User: My target is a DUF721 domain-containing protein from a Flavobacteriales bacterium.

Target sequence: MKKNNLNSINKIIKKIVSNPKLSIRLEELDAIEIWYNLIGDNLKKYILDSRVSEGVLYVKVKSATVKNELFYRKEMLIDKINSELKKQLIQDINIK

Starting nanobody, numbered sequentially: QVQLVESVGGLVQPGDSLRLSCAASGPTLPIYVMAWFRQVPGKEREFVSHITWDDDTGYADSVEGRFTISRDSAKRTVYLQMNTLAPEDTAAYYCAADVLGFRGTWDSDFYASWGQGTLVTVSS

A model of the two together, with the target as the first chain:
């Protein structure tokens, strides 16, 4: 049985929209936004970089005091980020 | 974020007392620390007092013995009782909340949520 051209185009569009790589990247960006909202504006000045890769939130911090405070709160931060995402995306936070 | 609303401050005489309140609203997430800070124009924000979720309290040296922090968990409200007020207590008073449980409770950098502040003036 042949599929018509419209049906084939719809399948291609659904594959593009359902791209797992794009969906994961959007969730990673949401996680970063939630992360910044959780720590608040006053701490942002100490954060040099935040990125997510393979379930790990990588954070570069320019203050030893802030680094230590965040380190001891990693599990709580992970739980709060994932709860707001409604998905277990973040498995660990790497603080350098 | 948790939203914080301070009570109206006031104009009082030296030696008077005043009680401030701060009510938290928004997400029902636990608040680990609530604190009061104050700021005189042209100076940096100064720690006044904090109270933790388990009722541990701390005070700046300048107010210890005169100020008392307390909370009502049922109302999600913190109070600052200010006794024996002096002109040096004149400031804008800010309520702050920490939902992450940072240990640096005296450092304003570790509070993500803030009220808009209320003016307390101690004159003459």

Model: The structures and effects on binding here are a model's predictions, plausible guesses rather than measurements.

User: What happens if the nanobody gets Leu29 to Ser and Leu100 to Val?

Model: Leu29, in CDR1, grazes target Lys80. Leu100, in CDR3, packs against target Ile39, Leu77 and Lys80, and its backbone hydrogen-bonds to Arg73. The mutant is predicted to bind much more tightly and becomes the reference. Ser29 stays peripheral, while Val100 keeps the backbone bond and rests on Arg73 and Leu77. Binder Val99 now engages Lys80, and binder Arg103 packs on target Glu69. The loop may seat better, but neither mutation can be credited alone.

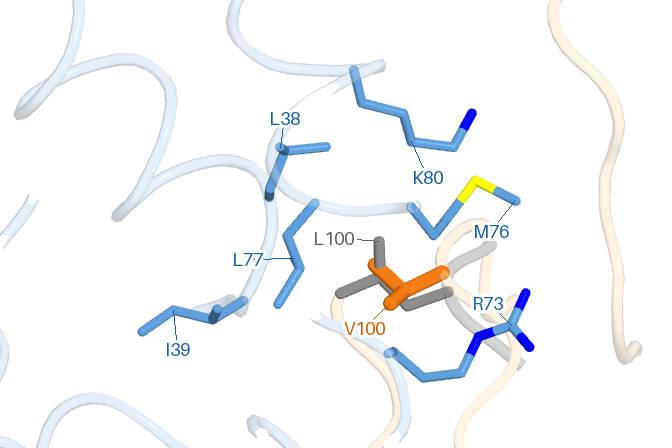
Leu100 to Val near target Arg73, Leu77 and Lys80, with the old side chain gray, the new one orange and target residues blue. Each close-up shows one of several predicted models, with close polar atoms joined by dashes; the text goes by what most predictions agree on, which may be fewer bonds.

User: How about Gly101 to Arg, Ser108 to Arg and Asp109 to Gly, all in CDR3?

Model: Gly101 skims target Tyr72 and Arg73, and Ser108's backbone bonds to target Asn42. Asp109 contacts Asn42, hydrogen-bonds to Tyr46 and forms a salt bridge with Lys45. This is a large predicted loss, with no reliable complex. Removing the acid while adding positive charges near basic target residues is a plausible cause.

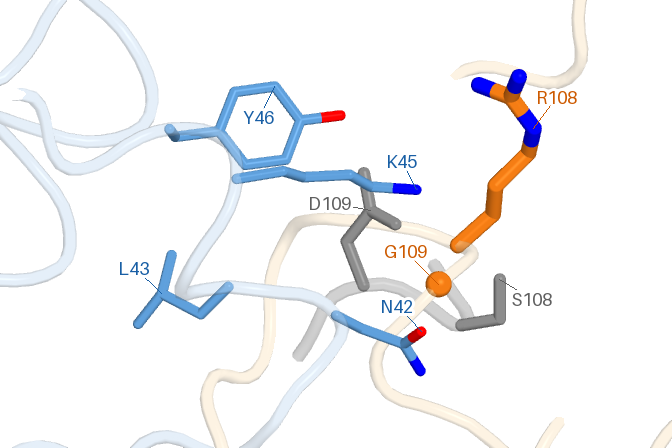
Asp109 to Gly and Ser108 to Arg beside target Asn42, Lys45 and Tyr46.

User: And Pro30 to Leu, Arg103 to Thr and Gly104 to Arg?

Model: Pro30 brushes target Lys80. Arg103 packs on target Glu69 and Tyr72, holding Glu69 by a salt bridge and a backbone bond, while Gly104 hardly reaches it. Predicted binding tightens, making this the reference. Leu30 remains marginal. Thr103 swaps the salt bridge for a hydrogen bond, and Arg104 adds a backbone bond to Glu69 and packing on it and target Thr65. That broader grip may outweigh the contacts that binder Val99 and Phe102 give up.

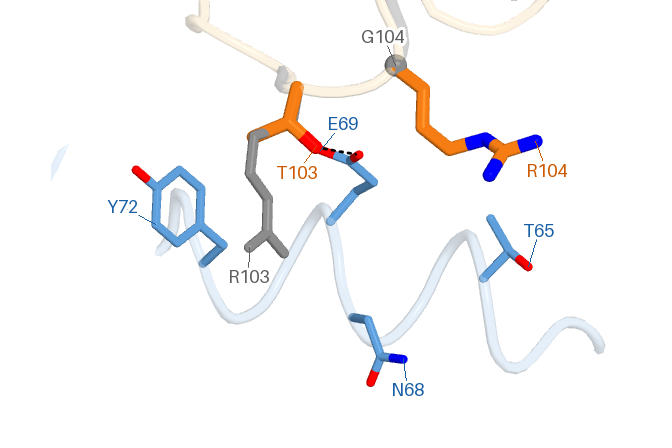
Arg103 to Thr and Gly104 to Arg around target Thr65, Glu69 and Tyr72.

User: What about Val99 to Phe with Ser108 to Thr?

Model: Val99 only grazes target Leu38 and Lys80, and Ser108 bonds to target Asn42 through its backbone. Predicted binding is about the same, so the reference stays. Phe99 packs on Leu38 and makes a backbone bond to Lys80, while Thr108 keeps its bond. The added contacts bring no evident benefit.

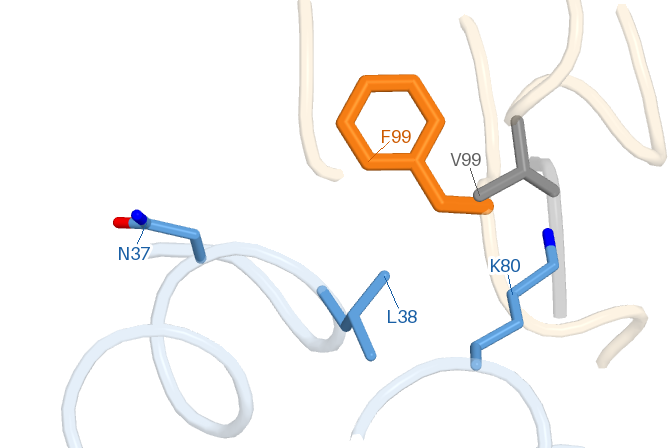
Val99 to Phe near target Asn37, Leu38 and Lys80.

User: Phe102 to Arg and Ala112 to Thr?

Model: Phe102 nestles against target Leu43, Glu69 and Leu70, while Ala112 skirts target Asn37 through Gly40. The mutant is predicted to bind far more weakly, and no dependable pose emerges. A charged side chain probably suits those leucines poorly, though Thr112 could contribute.

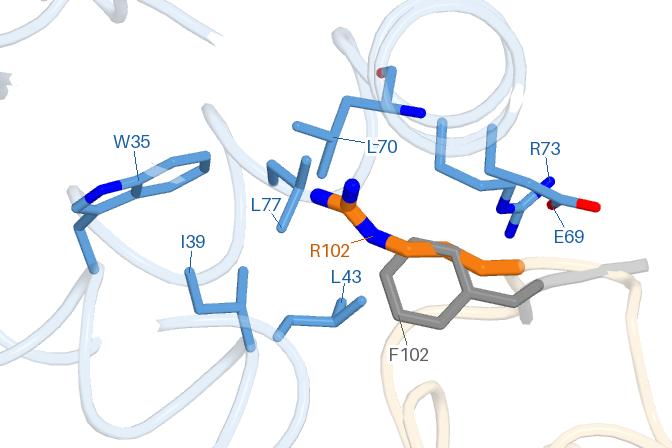
Phe102 to Arg, overlaid on the reference pose, among target Leu43, Glu69 and Leu70.

User: What do Val100 to Glu and Phe110 to Trp do?

Model: Val100 rests on target Arg73 and Leu77, and Phe110 on target Leu43, Val66 and Glu69. The result is a large predicted loss, without a trustworthy structure. Glutamate may be costly to bury beside Leu77, or tryptophan too bulky for its site.

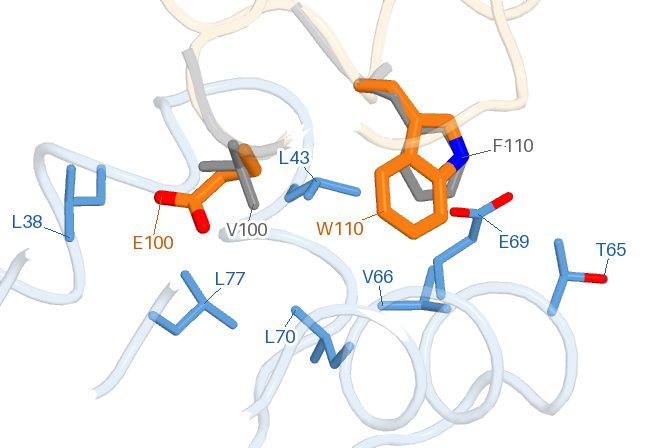
Phe110 to Trp and Val100 to Glu, overlaid on the reference pose, near target Leu43, Val66 and Leu77.

User: Suppose we take Thr52 to Ser and Thr103 to Ser.

Model: Thr52, in CDR2, has no lasting target contact. Thr103 bonds twice to target Glu69 and leans on Tyr72. Predicted binding holds level, and the reference stands. Ser52 remains uninvolved, and Ser103 keeps both bonds without the Tyr72 packing, suggesting that threonine's methyl is dispensable.

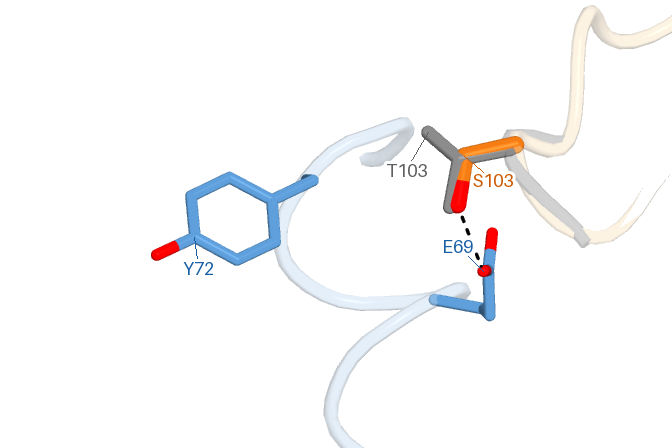
Thr103 to Ser beside target Glu69 and Tyr72.

User: Gly101 to Arg together with Tyr111 to Ile?

Model: Gly101 lightly touches target Tyr72 and Arg73, as Tyr111 does target Asn42. Much weaker binding is predicted, with no settled pose. These slight contacts explain little, but either residue might support the loop's shape.

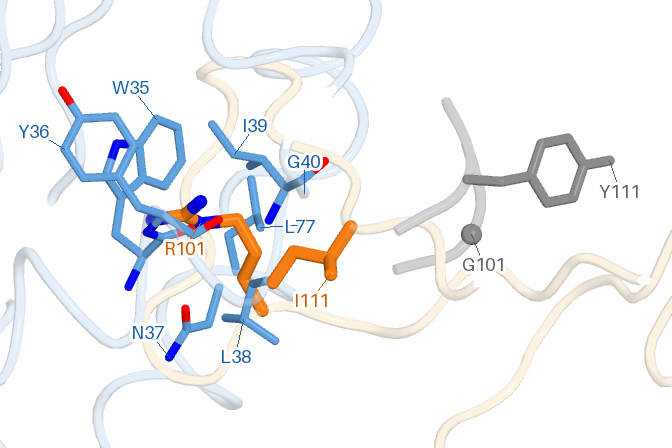
Gly101 to Arg and Tyr111 to Ile, overlaid on the reference pose, with target Trp35 through Gly40 and Leu77.

User: How do Arg104 to Asn and Asp109 to Gln fare?

Model: Arg104 lies across target Thr65 and Glu69, and Asp109 pairs with target Lys45 and Tyr46. They bring a large predicted loss. Asn104 hydrogen-bonds to Glu69 but loses the packing, and Gln109 keeps the Tyr46 bond without the salt bridge. Neutral amides apparently cannot replace one or both of these complementary charges.

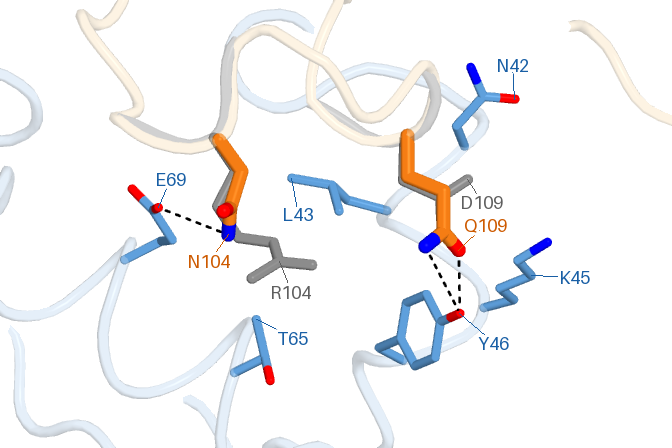
Asp109 to Gln and Arg104 to Asn near target Lys45, Tyr46, Thr65 and Glu69.

User: What of Leu30 to Met, Phe102 to Ala and Asp109 to Glu?

Model: Leu30 grazes target Lys80, Phe102 covers target Leu43 and Leu70, and Asp109 bridges to target Lys45. Predicted binding weakens sharply, leaving no credible complex. Glutamate preserves the charge, so the missing aromatic ring is a likely culprit, though the longer acid or the methionine may also hurt.

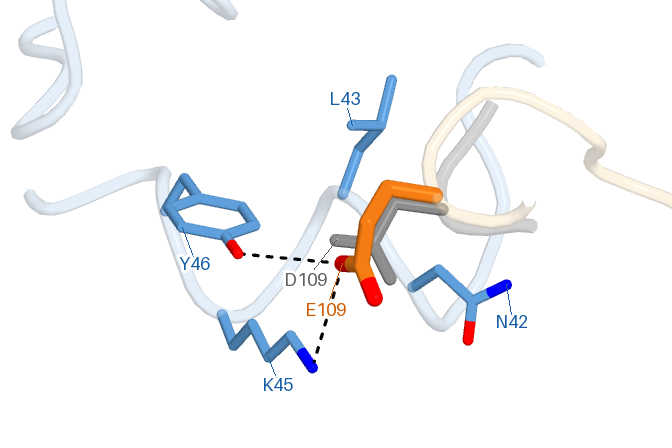
Asp109 to Glu beside target Asn42, Lys45 and Tyr46.

User: And Leu30 to Met with Asp109 to Pro and Ala112 to Tyr?

Model: Leu30 and Ala112 make only glancing contacts, whereas Asp109 holds target Lys45 and Tyr46. This too is a large predicted loss with an uncertain pose. Proline removes the charge and constrains the backbone, and tyrosine might crowd the target around Gly40.

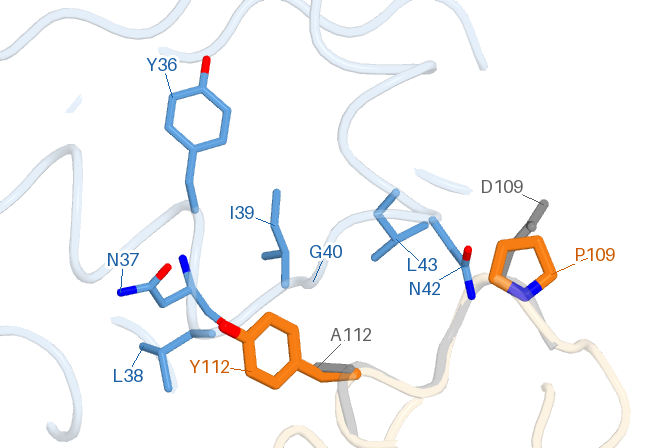
Asp109 to Pro and Ala112 to Tyr, overlaid on the reference pose, near target Leu38, Gly40 and Asn42.

User: What about just Leu30 to Met and Gly101 to Ala?

Model: Leu30 brushes target Lys80, and Gly101 target Tyr72 and Arg73. The mutant is predicted to bind much more weakly. Both new residues remain marginal, but binder Val100 loses its backbone bond to Arg73. The loop may need a conformation that favors glycine, although Met30 cannot be excluded.

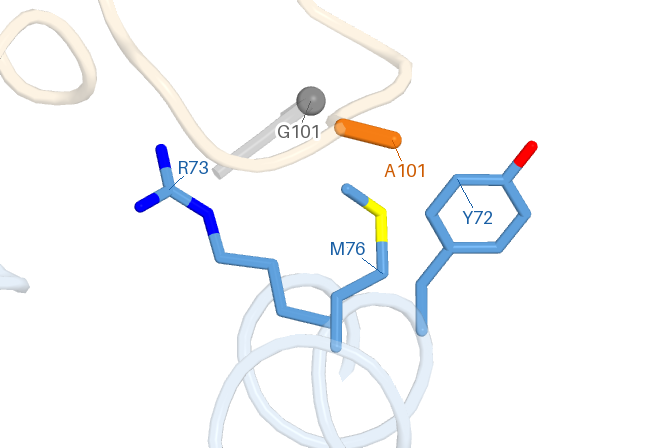
Gly101 to Ala near target Tyr72, Arg73 and Met76.

User: Val33 to Ala and Val99 to Leu?

Model: Val33, in CDR1, makes no steady target contact, and Val99 skims target Leu38 and Lys80. This is a predicted gain and becomes the reference. Ala33 stays off the interface. Leu99 and binder Leu30 now both pack on Leu38 and make backbone bonds to Lys80, while Val100's bond to target Arg73 goes. The leucine cluster may help, but Phe99 made similar contacts without a predicted gain, so side-chain shape or Ala33 may matter.

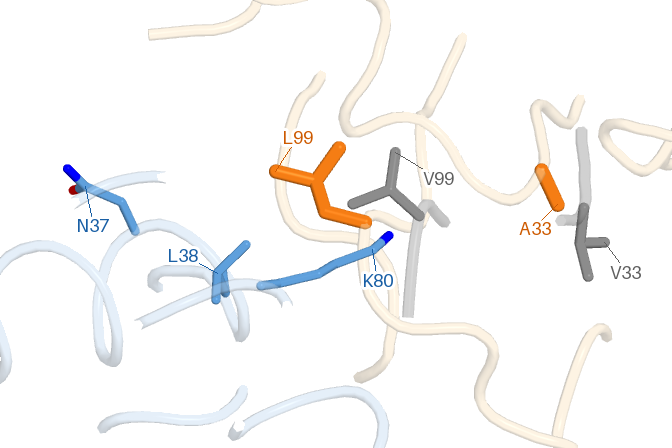
Val99 to Leu beside target Asn37, Leu38 and Lys80.

User: What follows from Tyr32 to Gln and Leu99 to Thr?

Model: Tyr32 hydrogen-bonds to target Arg73, and Leu99 packs on target Leu38. The mutant is predicted to bind more weakly. Gln32 merely grazes target Lys80, and Thr99 keeps only its backbone bond there. Binder Leu30 also slips off target Leu38 and Glu84, so the shorter side chains probably loosen this edge.

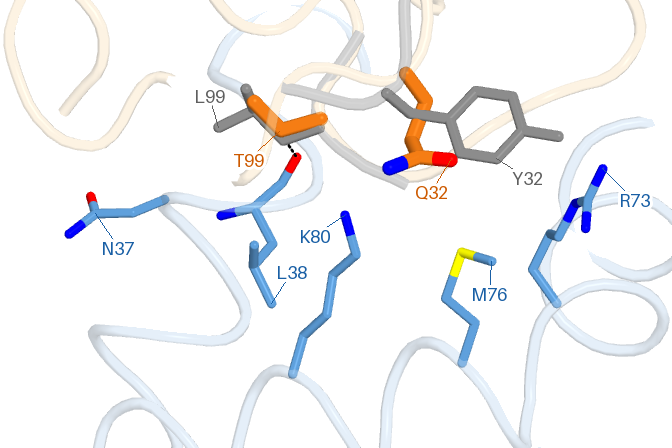
Leu99 to Thr and Tyr32 to Gln near target Leu38, Arg73 and Lys80.

User: Gly101 to Tyr and Arg104 to Asn?

Model: Gly101's backbone now bonds to target Arg73, and Arg104 spans target Thr65 and Glu69. The predicted loss is large. Tyr101 adds packing on target Arg73 and Met76, while Asn104 holds Glu69 but leaves Thr65. Loop strain or the missing positive charge may outweigh the new contacts.

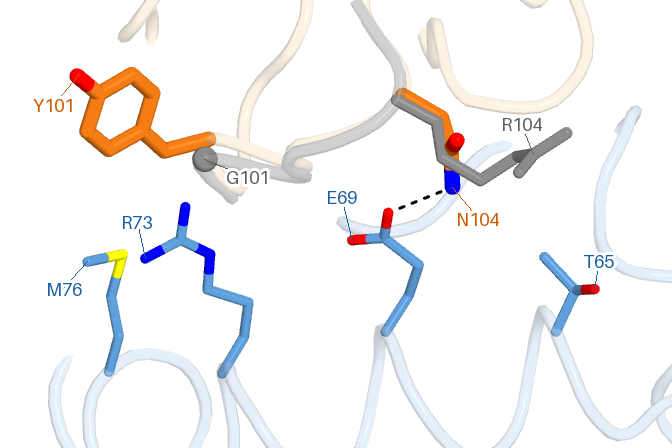
Arg104 to Asn and Gly101 to Tyr near target Thr65, Glu69, Arg73 and Met76.

User: What if Val100 goes to Leu and Thr103 to Arg?

Model: Val100 touches target Leu38, Arg73 and Leu77, and Thr103 bonds to target Glu69. Predicted binding is essentially unchanged, so the reference remains. Leu100 reaches target Ile39, and Arg103 restores the Glu69 salt bridge, but binder Arg104 loses its backbone bond there. Both positions seem to allow some choice.

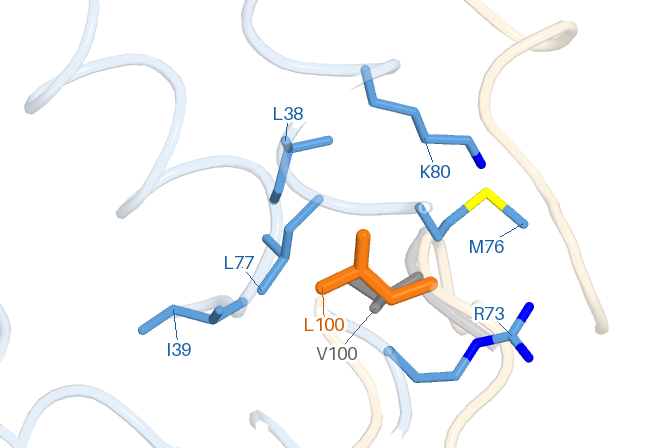
Val100 to Leu among target Leu38, Ile39, Arg73 and Leu77.

User: And Gly101 to Gln with Phe110 to Val?

Model: Gly101 bonds to target Arg73, and Phe110 sits against target Leu43, Val66 and Glu69. Far weaker binding is predicted, with no convincing pose. Valine may leave the hydrophobic site underfilled, and replacing glycine may add strain.

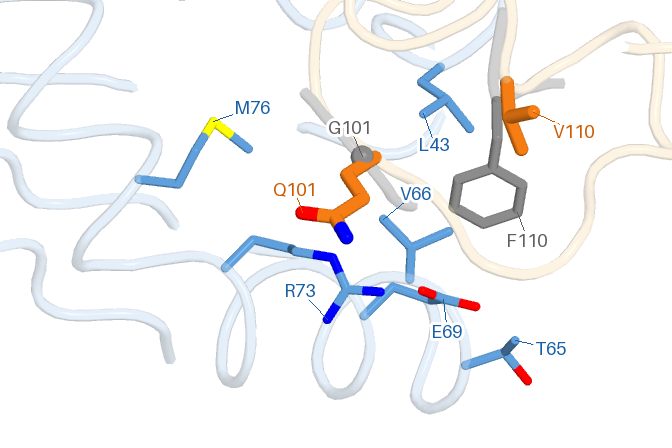
Phe110 to Val and Gly101 to Gln near target Leu43, Val66, Glu69 and Arg73.

User: How about Leu30 to Phe, Tyr32 to Asn and Gly101 to Glu?

Model: Leu30 packs on target Leu38 and Glu84, while Tyr32 and Gly101 bond to target Arg73. The outcome is a predicted loss. Phe30 leaves Leu38, Asn32 switches to target Lys80, and Glu101 keeps the backbone bond. The drop is milder than in other Gly101 mutants, perhaps because an acid suits Arg73's surroundings.

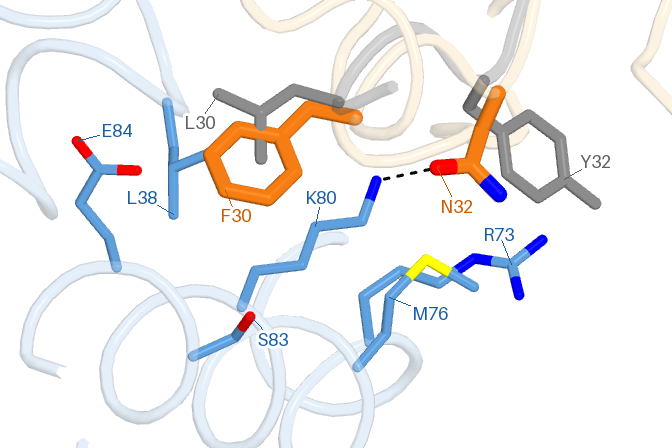
Leu30 to Phe and Tyr32 to Asn near target Leu38, Arg73, Lys80 and Glu84.

User: Which design comes out best, and what does this target want?

Model: The best carries Leu29 to Ser, Pro30 to Leu, Val33 to Ala, Val99 to Leu, Leu100 to Val, Arg103 to Thr and Gly104 to Arg. It is predicted to bind much more tightly than the start, with a confidently modelled interface.

Its sequence: QVQLVESVGGLVQPGDSLRLSCAASGPTSLIYAMAWFRQVPGKEREFVSHITWDDDTGYADSVEGRFTISRDSAKRTVYLQMNTLAPEDTAAYYCAADLVGFTRTWDSDFYASWGQGTLVTVSS

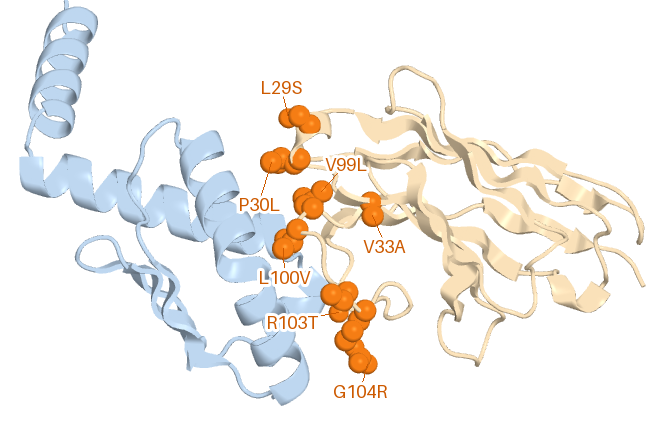
The whole final complex, with the target pale blue, the binder pale orange and side chains that differ from the start as orange spheres.

The predictions favor a CDR3 that covers the target's helices with hydrophobic side chains: Phe102 and Phe110 over target Leu43, Val66 and Leu70, and valine or leucine at 100 against target Leu77. Binder Leu30 and Leu99 extend the cover to target Leu38. Polar partners complete the fit, with Asp109 for target Lys45 and Tyr46, Arg104 for target Thr65 and Glu69, and Tyr32 for target Arg73. Binder position 103 accepts threonine, serine or arginine, each bonding to Glu69.

They disfavor charges at binder positions 100 and 102, resizing either phenylalanine, and replacing Tyr32, Gly101, Arg104 or Asp109. Because these mutations always come in combination, each preference remains an inference.